# Side-chain swaps in a minibinder against a Sulfitobacter winged helix-turn-helix regulator

The surface covered by the binder combined strands, helices and loops of a winged helix-turn-helix transcriptional regulator from Sulfitobacter, with both nonpolar and charged side chains. All structures and binding effects were computed, and none was tested experimentally.

Target sequence: MLDDQDRRLLRYWQADPSLSPGELAERCGMTPGRAARRIARMEEAGVVEGLGAVINWSALGYSVEVSLRVTLDKTQGNAFDSFLAEARKVPEVIEVQTFLGRVDARLSIIARDMAHYQEIYRARILTLPHIADIEALMHVARIKSEETLPL

Starting binder, 92 residues: SYYAEMRDLSNNPNPSDEQIERVVKKFLREFFGGMDIEVEEVRVGDIDRDEEILAIPAEVRFKGSDEWRTANLYLRLIGKKWYLIWLEYSLQ

In silico complex, binder last:
């Protein structure tokens, strides 16, 4: 069922769920379109059920997952602590990871739909202290034409 | 659900590059507009077509900036409708 390229994609993606289809494609030696297709088919087939714990957020009405890779302006000595304290207060941020390097933090955000994510961004992410840069990867779990599914 | 289905491409399983560019430019202006961010210009790169997938490299330049930022879209054809499944973008 899974070929060697599918398994290679999963290996990289499991190790870093914030990797985009383009980043995964580069690491696996395929085009971004091919990587996205393989991932989408694995999700549809149930090979990939989620990117976090055992919670299937789509089943609970959350169709949008966003991974933010955040670089902080660390000119103030408390930048990390201030950012983390405020980020942990955001209910839709379901995971916060910190790093040493170019990317300082990664936030995992769950939203009901794209409009809900846009509101979360304006109301809760934009106000987080000391952000210098954000790289965002949005994954939309709804892939069928059934617009009336409970969300 | 507007952003999930790319309605301007639905019922067209093989849209032209020009049609894709037009729809992507409209989408990116609306998406960032929903975040209170005004897009000054959009440019779309070489579209990667792989069976039911369109991988669309794009860049945006925001009002008040001279920097180009990534805004890549991935669309999937299901039945006769195109859906946005991934959006990768960067902000300053």
């Amino acid at each position: 069922m899974l070929d060697d390229q599918d398994r290679r994609l999963l290996r990289y993606w499991q190790a870093d769920p914030s990797l985009s289809p383009g980043e995964l494609a580069e690491r696996c030696g395929m085009t971004p379109g091919r990587a996205a297709r393989r991932i989408a088919r694995m999700e549809e087939a149930g090979v990939v059920e989620g990117l976090g714990a055992v919670i299937n957020w789509s089943a609970l009405g959350y169709s949008v997952e966003v991974s933010l890779r955040v670089t902080l302006d660390k000119t103030q000595g408390n930048a990390f602590d201030s950012f983390l304290a405020e980020a942990r207060k955001v209910p839709e941020v379901i995971e916060v990871q910190t790093f040493l390097g170019r990317v300082d933090a990664r936030l995992s955000i769950i939203a009901r739909d794209m409009a809900h994510y846009q509101e979360i961004y304006r109301a809760r992410i934009l106000t987080l202290p000391h952000i210098a840069d954000i790289e965002a990867l949005m994954h939309v779990a709804r892939i069928k034409s059934e617009e009336t599914l409970p969300l | 659900s507007y952003y999930a289905e790319m309605r301007d491409l639905s019922n067209n399983p093989n849209p032209s590059d020009e049609q894709i560019e037009r729809v992507v430019k409209k989408f990116l202006r609306e998406f960032f507009g929903g975040m209170d961010i005004e897009v000054e210009e959009v440019r779309v790169g070489d579209i990667d077509r792989d069976e039911e997938i369109l991988a669309i490299p794009a860049e945006v330049r925001f009002k008040g900036s001279d920097e180009w930022r990534t805004a890549n879209l991935y669309l999937r054809l299901i039945g006769k409708k195109w859906y946005l499944i991934w959006l990768e973008y960067s902000l300053q």

Each variant carried one or two binder swaps and was compared with the template, the best design up to that point. The starting design had no reliable modelled pose.

## Y83W

The Y83W variant's predicted binding paralleled the template's. The larger indole, on the binder's last strand, lay against target I143, but this nonpolar contact brought no clear advantage. Y83 was retained.

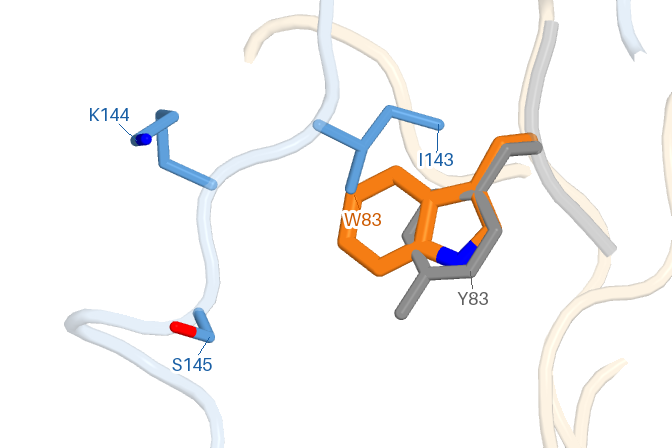
Y83W is shown near target I143, K144 and S145, with the old side chain gray, the new one orange and target residues blue. In every panel, a dashed line is a polar contact in that particular model; the discussion ignores those that don't recur across predictions.

## F31D+Y74V

With F31D+Y74V, the binder was predicted to bind more loosely. The swaps removed aromatic rings from the first helix and fifth strand. Neither design could be placed reliably, so contacts could not explain the decline. Both swaps were dropped.

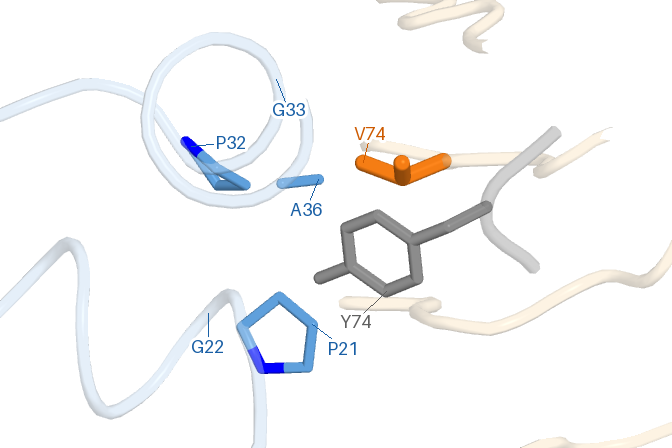
Y74V is shown with target P21, G22, P32, G33 and A36.

## E5R+L84Y

For predicted binding, E5R+L84Y was neutral. Reversing a loop charge and adding an aromatic ring to the last strand left the pose uncertain, and the template stood.

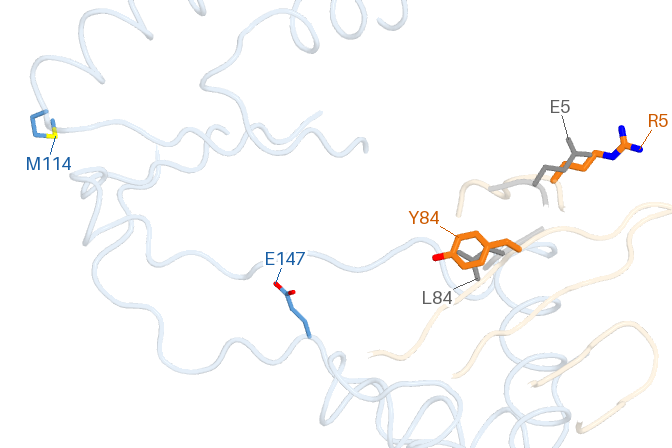
L84Y and E5R are shown with target M114 and E147.

## R76S+L91A

With R76S+L91A included, the binder was expected to underperform the template. Side chains on the fifth and last strands were shortened, but without a dependable pose the loss could not be traced. Neither swap was kept.

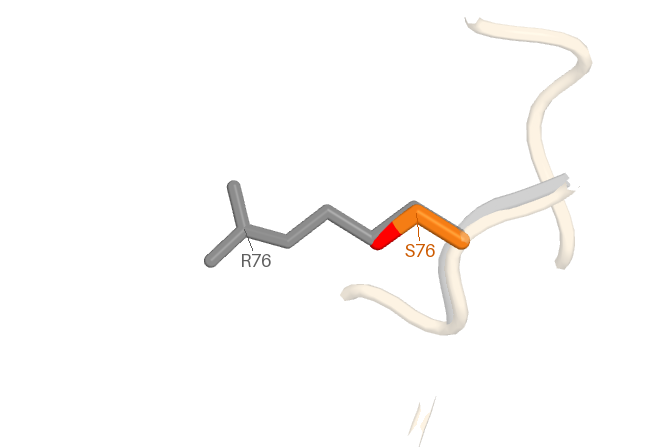
R76S is shown with the old binder laid onto the new pose.

## I85T

The modelled interface for I85T was likely better than the template's. A defined pose emerged, in which T85, on the last strand, formed a backbone-to-backbone hydrogen bond with target V140. That bond did not involve the side chain, so threonine's benefit was presumably indirect: it keeps isoleucine's strand-favoring branched shape while being smaller and more polar. This variant became the template.

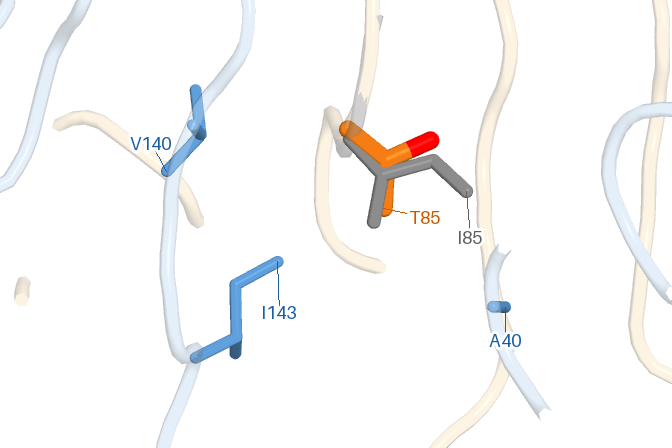
I85T is shown with target A40, V140 and I143.

## I37Y+W86E

For I37Y+W86E, predicted binding was much higher. Loop residue I37 had only grazed target Y121, whereas Y37 hydrogen-bonded to it and packed against both Y121 and L126. On the last strand, W86 had contacted target W13, P21, L137 and H139. E86 kept the latter two contacts and added a hydrogen bond to H139.

Elsewhere, binder F31 and M35 gained packing against target Y117, while binder D36 lost its salt bridge to R122 and binder D50 its contacts with G33 and R34. Both new side chains paired packing with hydrogen bonding, a plausible source of the gain, although their contributions were not separated. Both were carried forward.

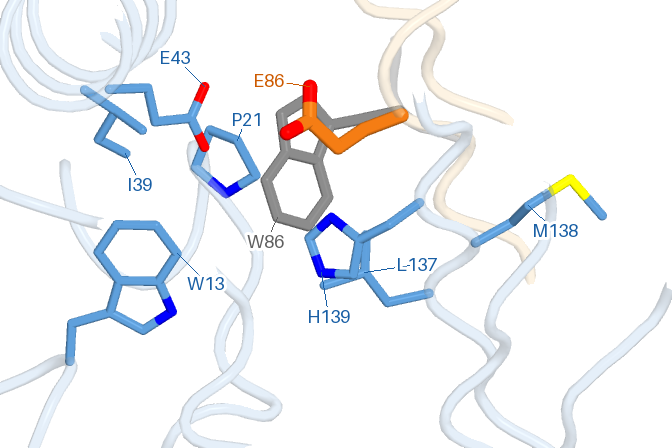
W86E is shown with target W13, P21, I39, E43, L137, M138 and H139.

## Y3W+A55L

The Y3W+A55L variant roughly matched the template in predicted binding. Loop residue Y3 had brushed target A141, and the larger W3 packed against R142 and I143. On the third strand, A55 had skimmed target G33, while L55 made no lasting contact. The extra bulk gave no net benefit and was not adopted.

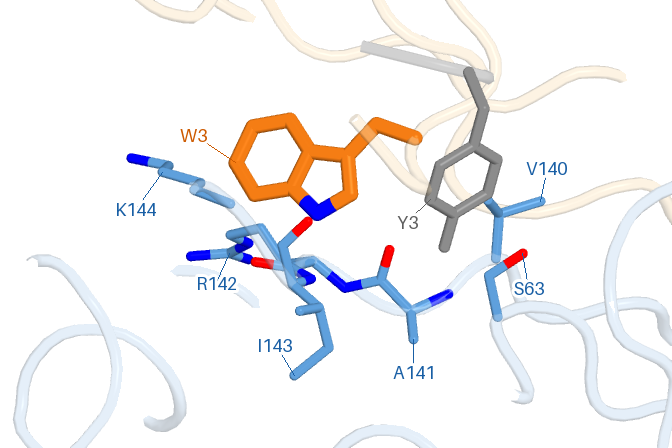
Y3W is shown with target S63 and V140 through K144.

## Y89M+L91Y

With Y89M+L91Y, the binder was predicted to bind far more loosely, and its pose became unreliable. Both positions lay on the last strand. Y89 had hydrogen-bonded to target Y117 and met A136 through packing and a backbone bond. L91 had packed against target Y121 and bonded to the I134 backbone. The missing hydroxyl at 89, crowding at 91, or both may have been responsible. The pair was discarded.

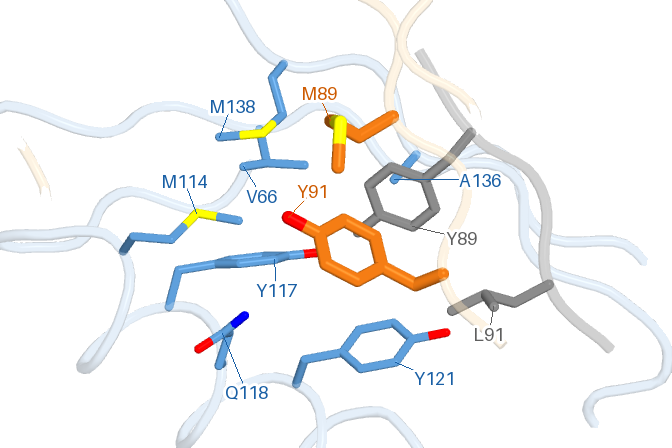
Y89M and L91Y are shown with target residues including Y117, Y121, A136 and M138.

## E30H+R49Q

E30H+R49Q was strongly detrimental to modelled binding. Position 30, in the first helix, only grazed target Q118 before and after, and position 49, on the second strand, had no persistent target contact. Binder D36 regained its salt bridge with target R122, while binder E86 lost its hydrogen bond to H139. These changes did not readily explain so large a drop. The template was kept.

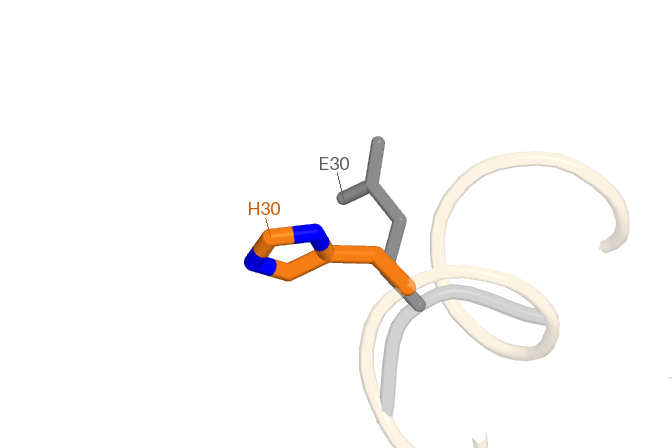
E30H is shown, with no target residue close enough to draw.

## I53V+L91V

Carrying I53V+L91V, the binder was expected to outbind the template. On the third strand, I53 had packed against target R37, and V53 reached A36 as well. V91 gave up leucine's contact with target Y121 but packed against I134 and preserved the backbone bond to it. Compact, strand-favoring valines may have allowed a closer fit, though neither was tested alone. Both entered the template.

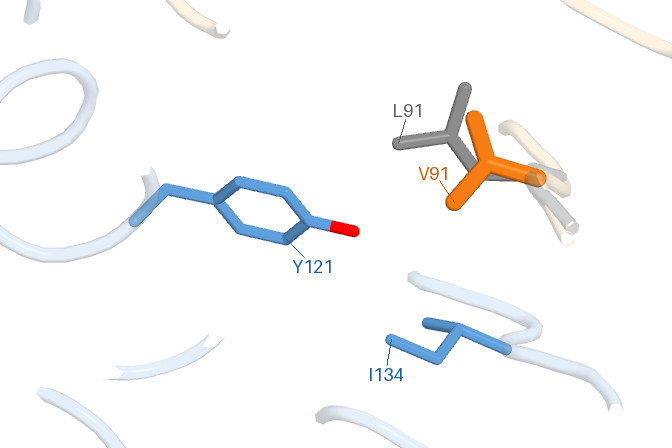
L91V is shown with target Y121 and I134.

## R69V

The computed interface for R69V was likely much worse than the template's. R69, on the fifth strand, had formed a salt bridge with target D133, whereas the short, uncharged valine made no stable target contact. This single swap suggested that the charge pair mattered considerably, and R69 stayed.

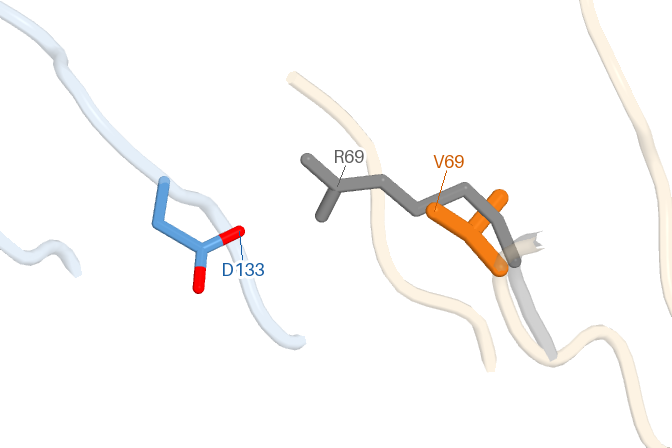
R69V is shown with target D133.

## M35L+E38D

For M35L+E38D, predicted binding was steady. In the first helix, leucine reproduced methionine's packing against target Y117, Q118 and Y121, suggesting that either nonpolar side chain fitted. Loop position 38 stayed clear of the target. Binder E30 lost a backbone hydrogen bond to target Q118, and binder F31 its packing there, with little apparent cost. The template was unchanged.

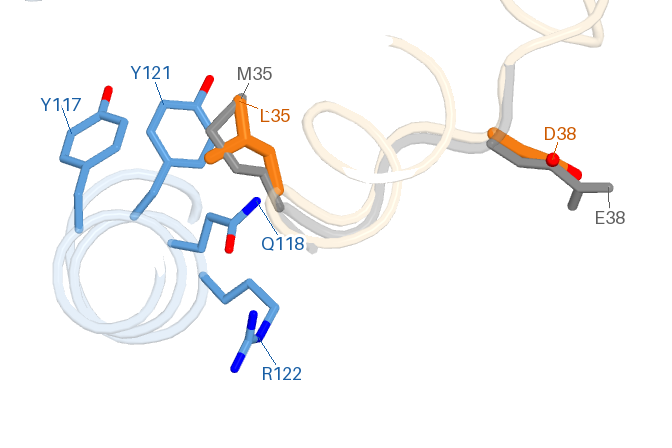
M35L and E38D are shown with target Y117, Q118, Y121 and R122.

## M35E

The M35E variant fell far short of the template in predicted binding. Methionine's packing against target Y117, Q118 and Y121 gave way to an uncertain pose. Since leucine had been tolerated, the likely problem was placing a carboxylate against this largely aromatic patch. M35 was retained.

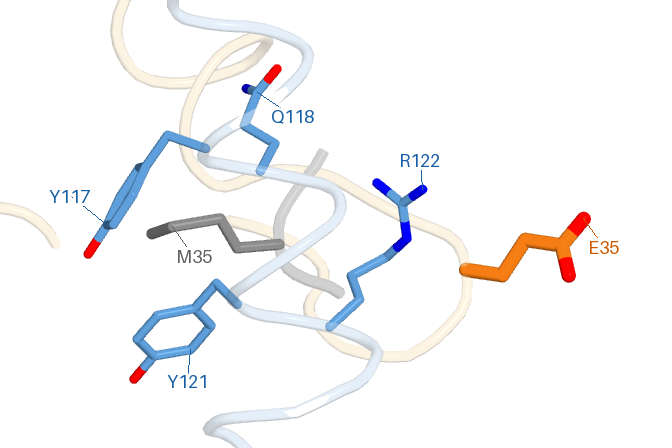
M35E is shown with target Y117, Q118, Y121 and R122, the variant laid onto the earlier design's pose.

## G79D+Q92H

With G79D+Q92H, the binder was predicted to bind much like the template. Loop position 79 made no lasting target contact with either residue. At the C-terminus, Q92 had lightly touched target A132 and D133, and the H92 ring packed against both and I131. The added contact did not register as a gain, and neither swap was kept.

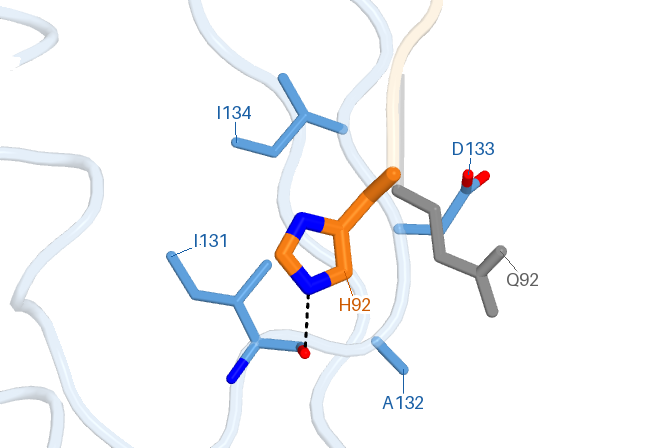
Q92H is shown with target I131, A132, D133 and I134.

## E86S+E88R

For predicted binding, E86S+E88R was severely detrimental. On the last strand, E86 had contacted target L137 and H139, while E88 had hydrogen-bonded to target S20 despite the nearby negative charge of E23. The pose shifted: S86 bonded to target E135, and R88 packed against E135 and formed a salt bridge with D133, but sat near the positive R102. Binder Y3 also lost contact with target I143. The new pairings apparently did not compensate for those lost, and both glutamates stayed.

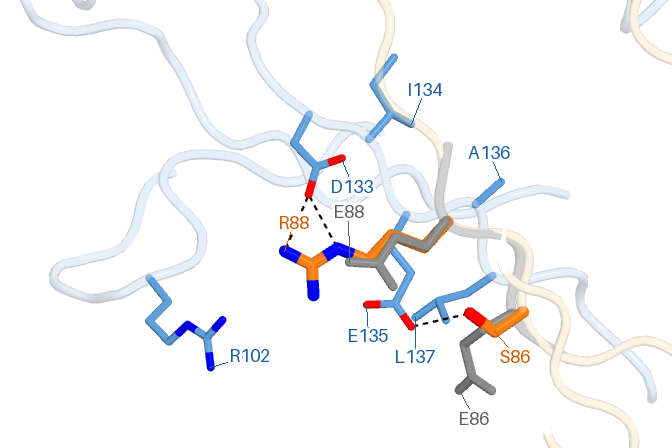
E86S and E88R are shown with target R102 and D133 through L137, the old binder laid onto the new pose.

## L87P

With L87P included, the binder was expected to underperform the template by a wide margin. L87, in the middle of the last strand, had packed against target M138 and hydrogen-bonded to its backbone. P87 made no sustained target contact, and the binder adopted a different pose. Proline lacks a backbone NH and distorts strands, which probably broke the pairing. The swap was rejected.

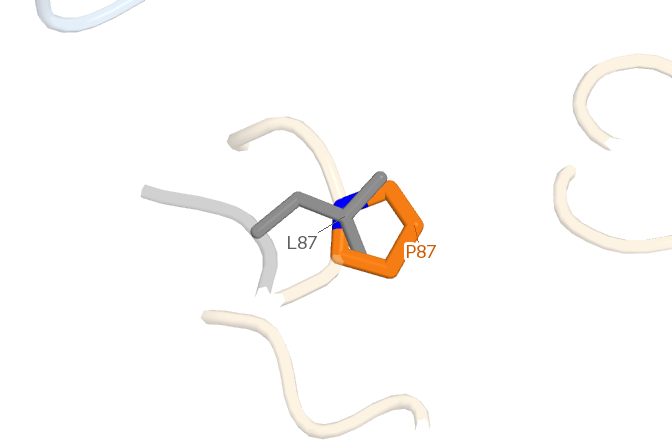
L87P is shown with the old binder laid onto the new pose.

## The resulting design

The best design carried I37Y+I53V+I85T+W86E+L91V. Its predicted binding far exceeded that of the start, and its interface was modelled with confidence.

Final sequence: SYYAEMRDLSNNPNPSDEQIERVVKKFLREFFGGMDYEVEEVRVGDIDRDEEVLAIPAEVRFKGSDEWRTANLYLRLIGKKWYLTELEYSVQ

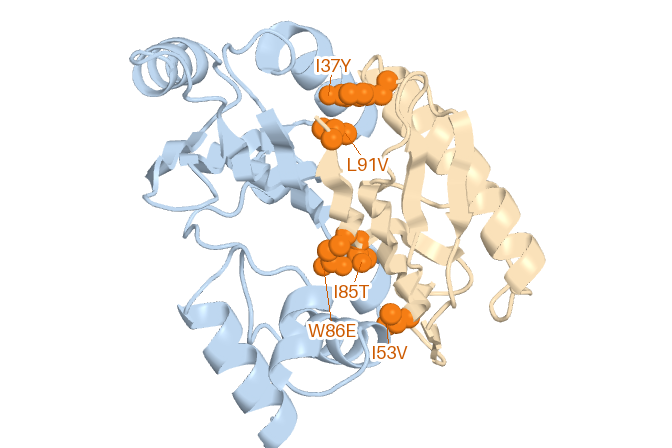
The final complex is shown with the target pale blue, the binder pale orange and side chains that differ from the start as orange spheres.

## What the predictions favored at this surface

The predictions favored an unbroken binder strand running antiparallel to the target's, with binder T85, L87, Y89 and V91 bonded to the backbones of target V140, M138, A136 and I134. The preferred side chains were threonine at 85, leucine rather than proline at 87, tyrosine at 89 to reach target Y117, and valine at 91, which arrived alongside another at 53.

Beside this strand, the target patch of Y117, Q118 and Y121 suited a nonpolar residue at binder position 35, supported by binder F31 and Y37. Polar anchors completed the modelled interface: binder R69 with target D133, binder E86 with target H139, and binder E88 with target S20.

The clearest things to avoid were proline in the pairing strand, a negative charge at 35 and loss of the arginine at 69. The joint replacements tried at 89 and 91, 86 and 88, and 30 and 49 were also strongly disfavored. Variants with extra peripheral packing at 3, 83 or 92 offered no clear predicted gain.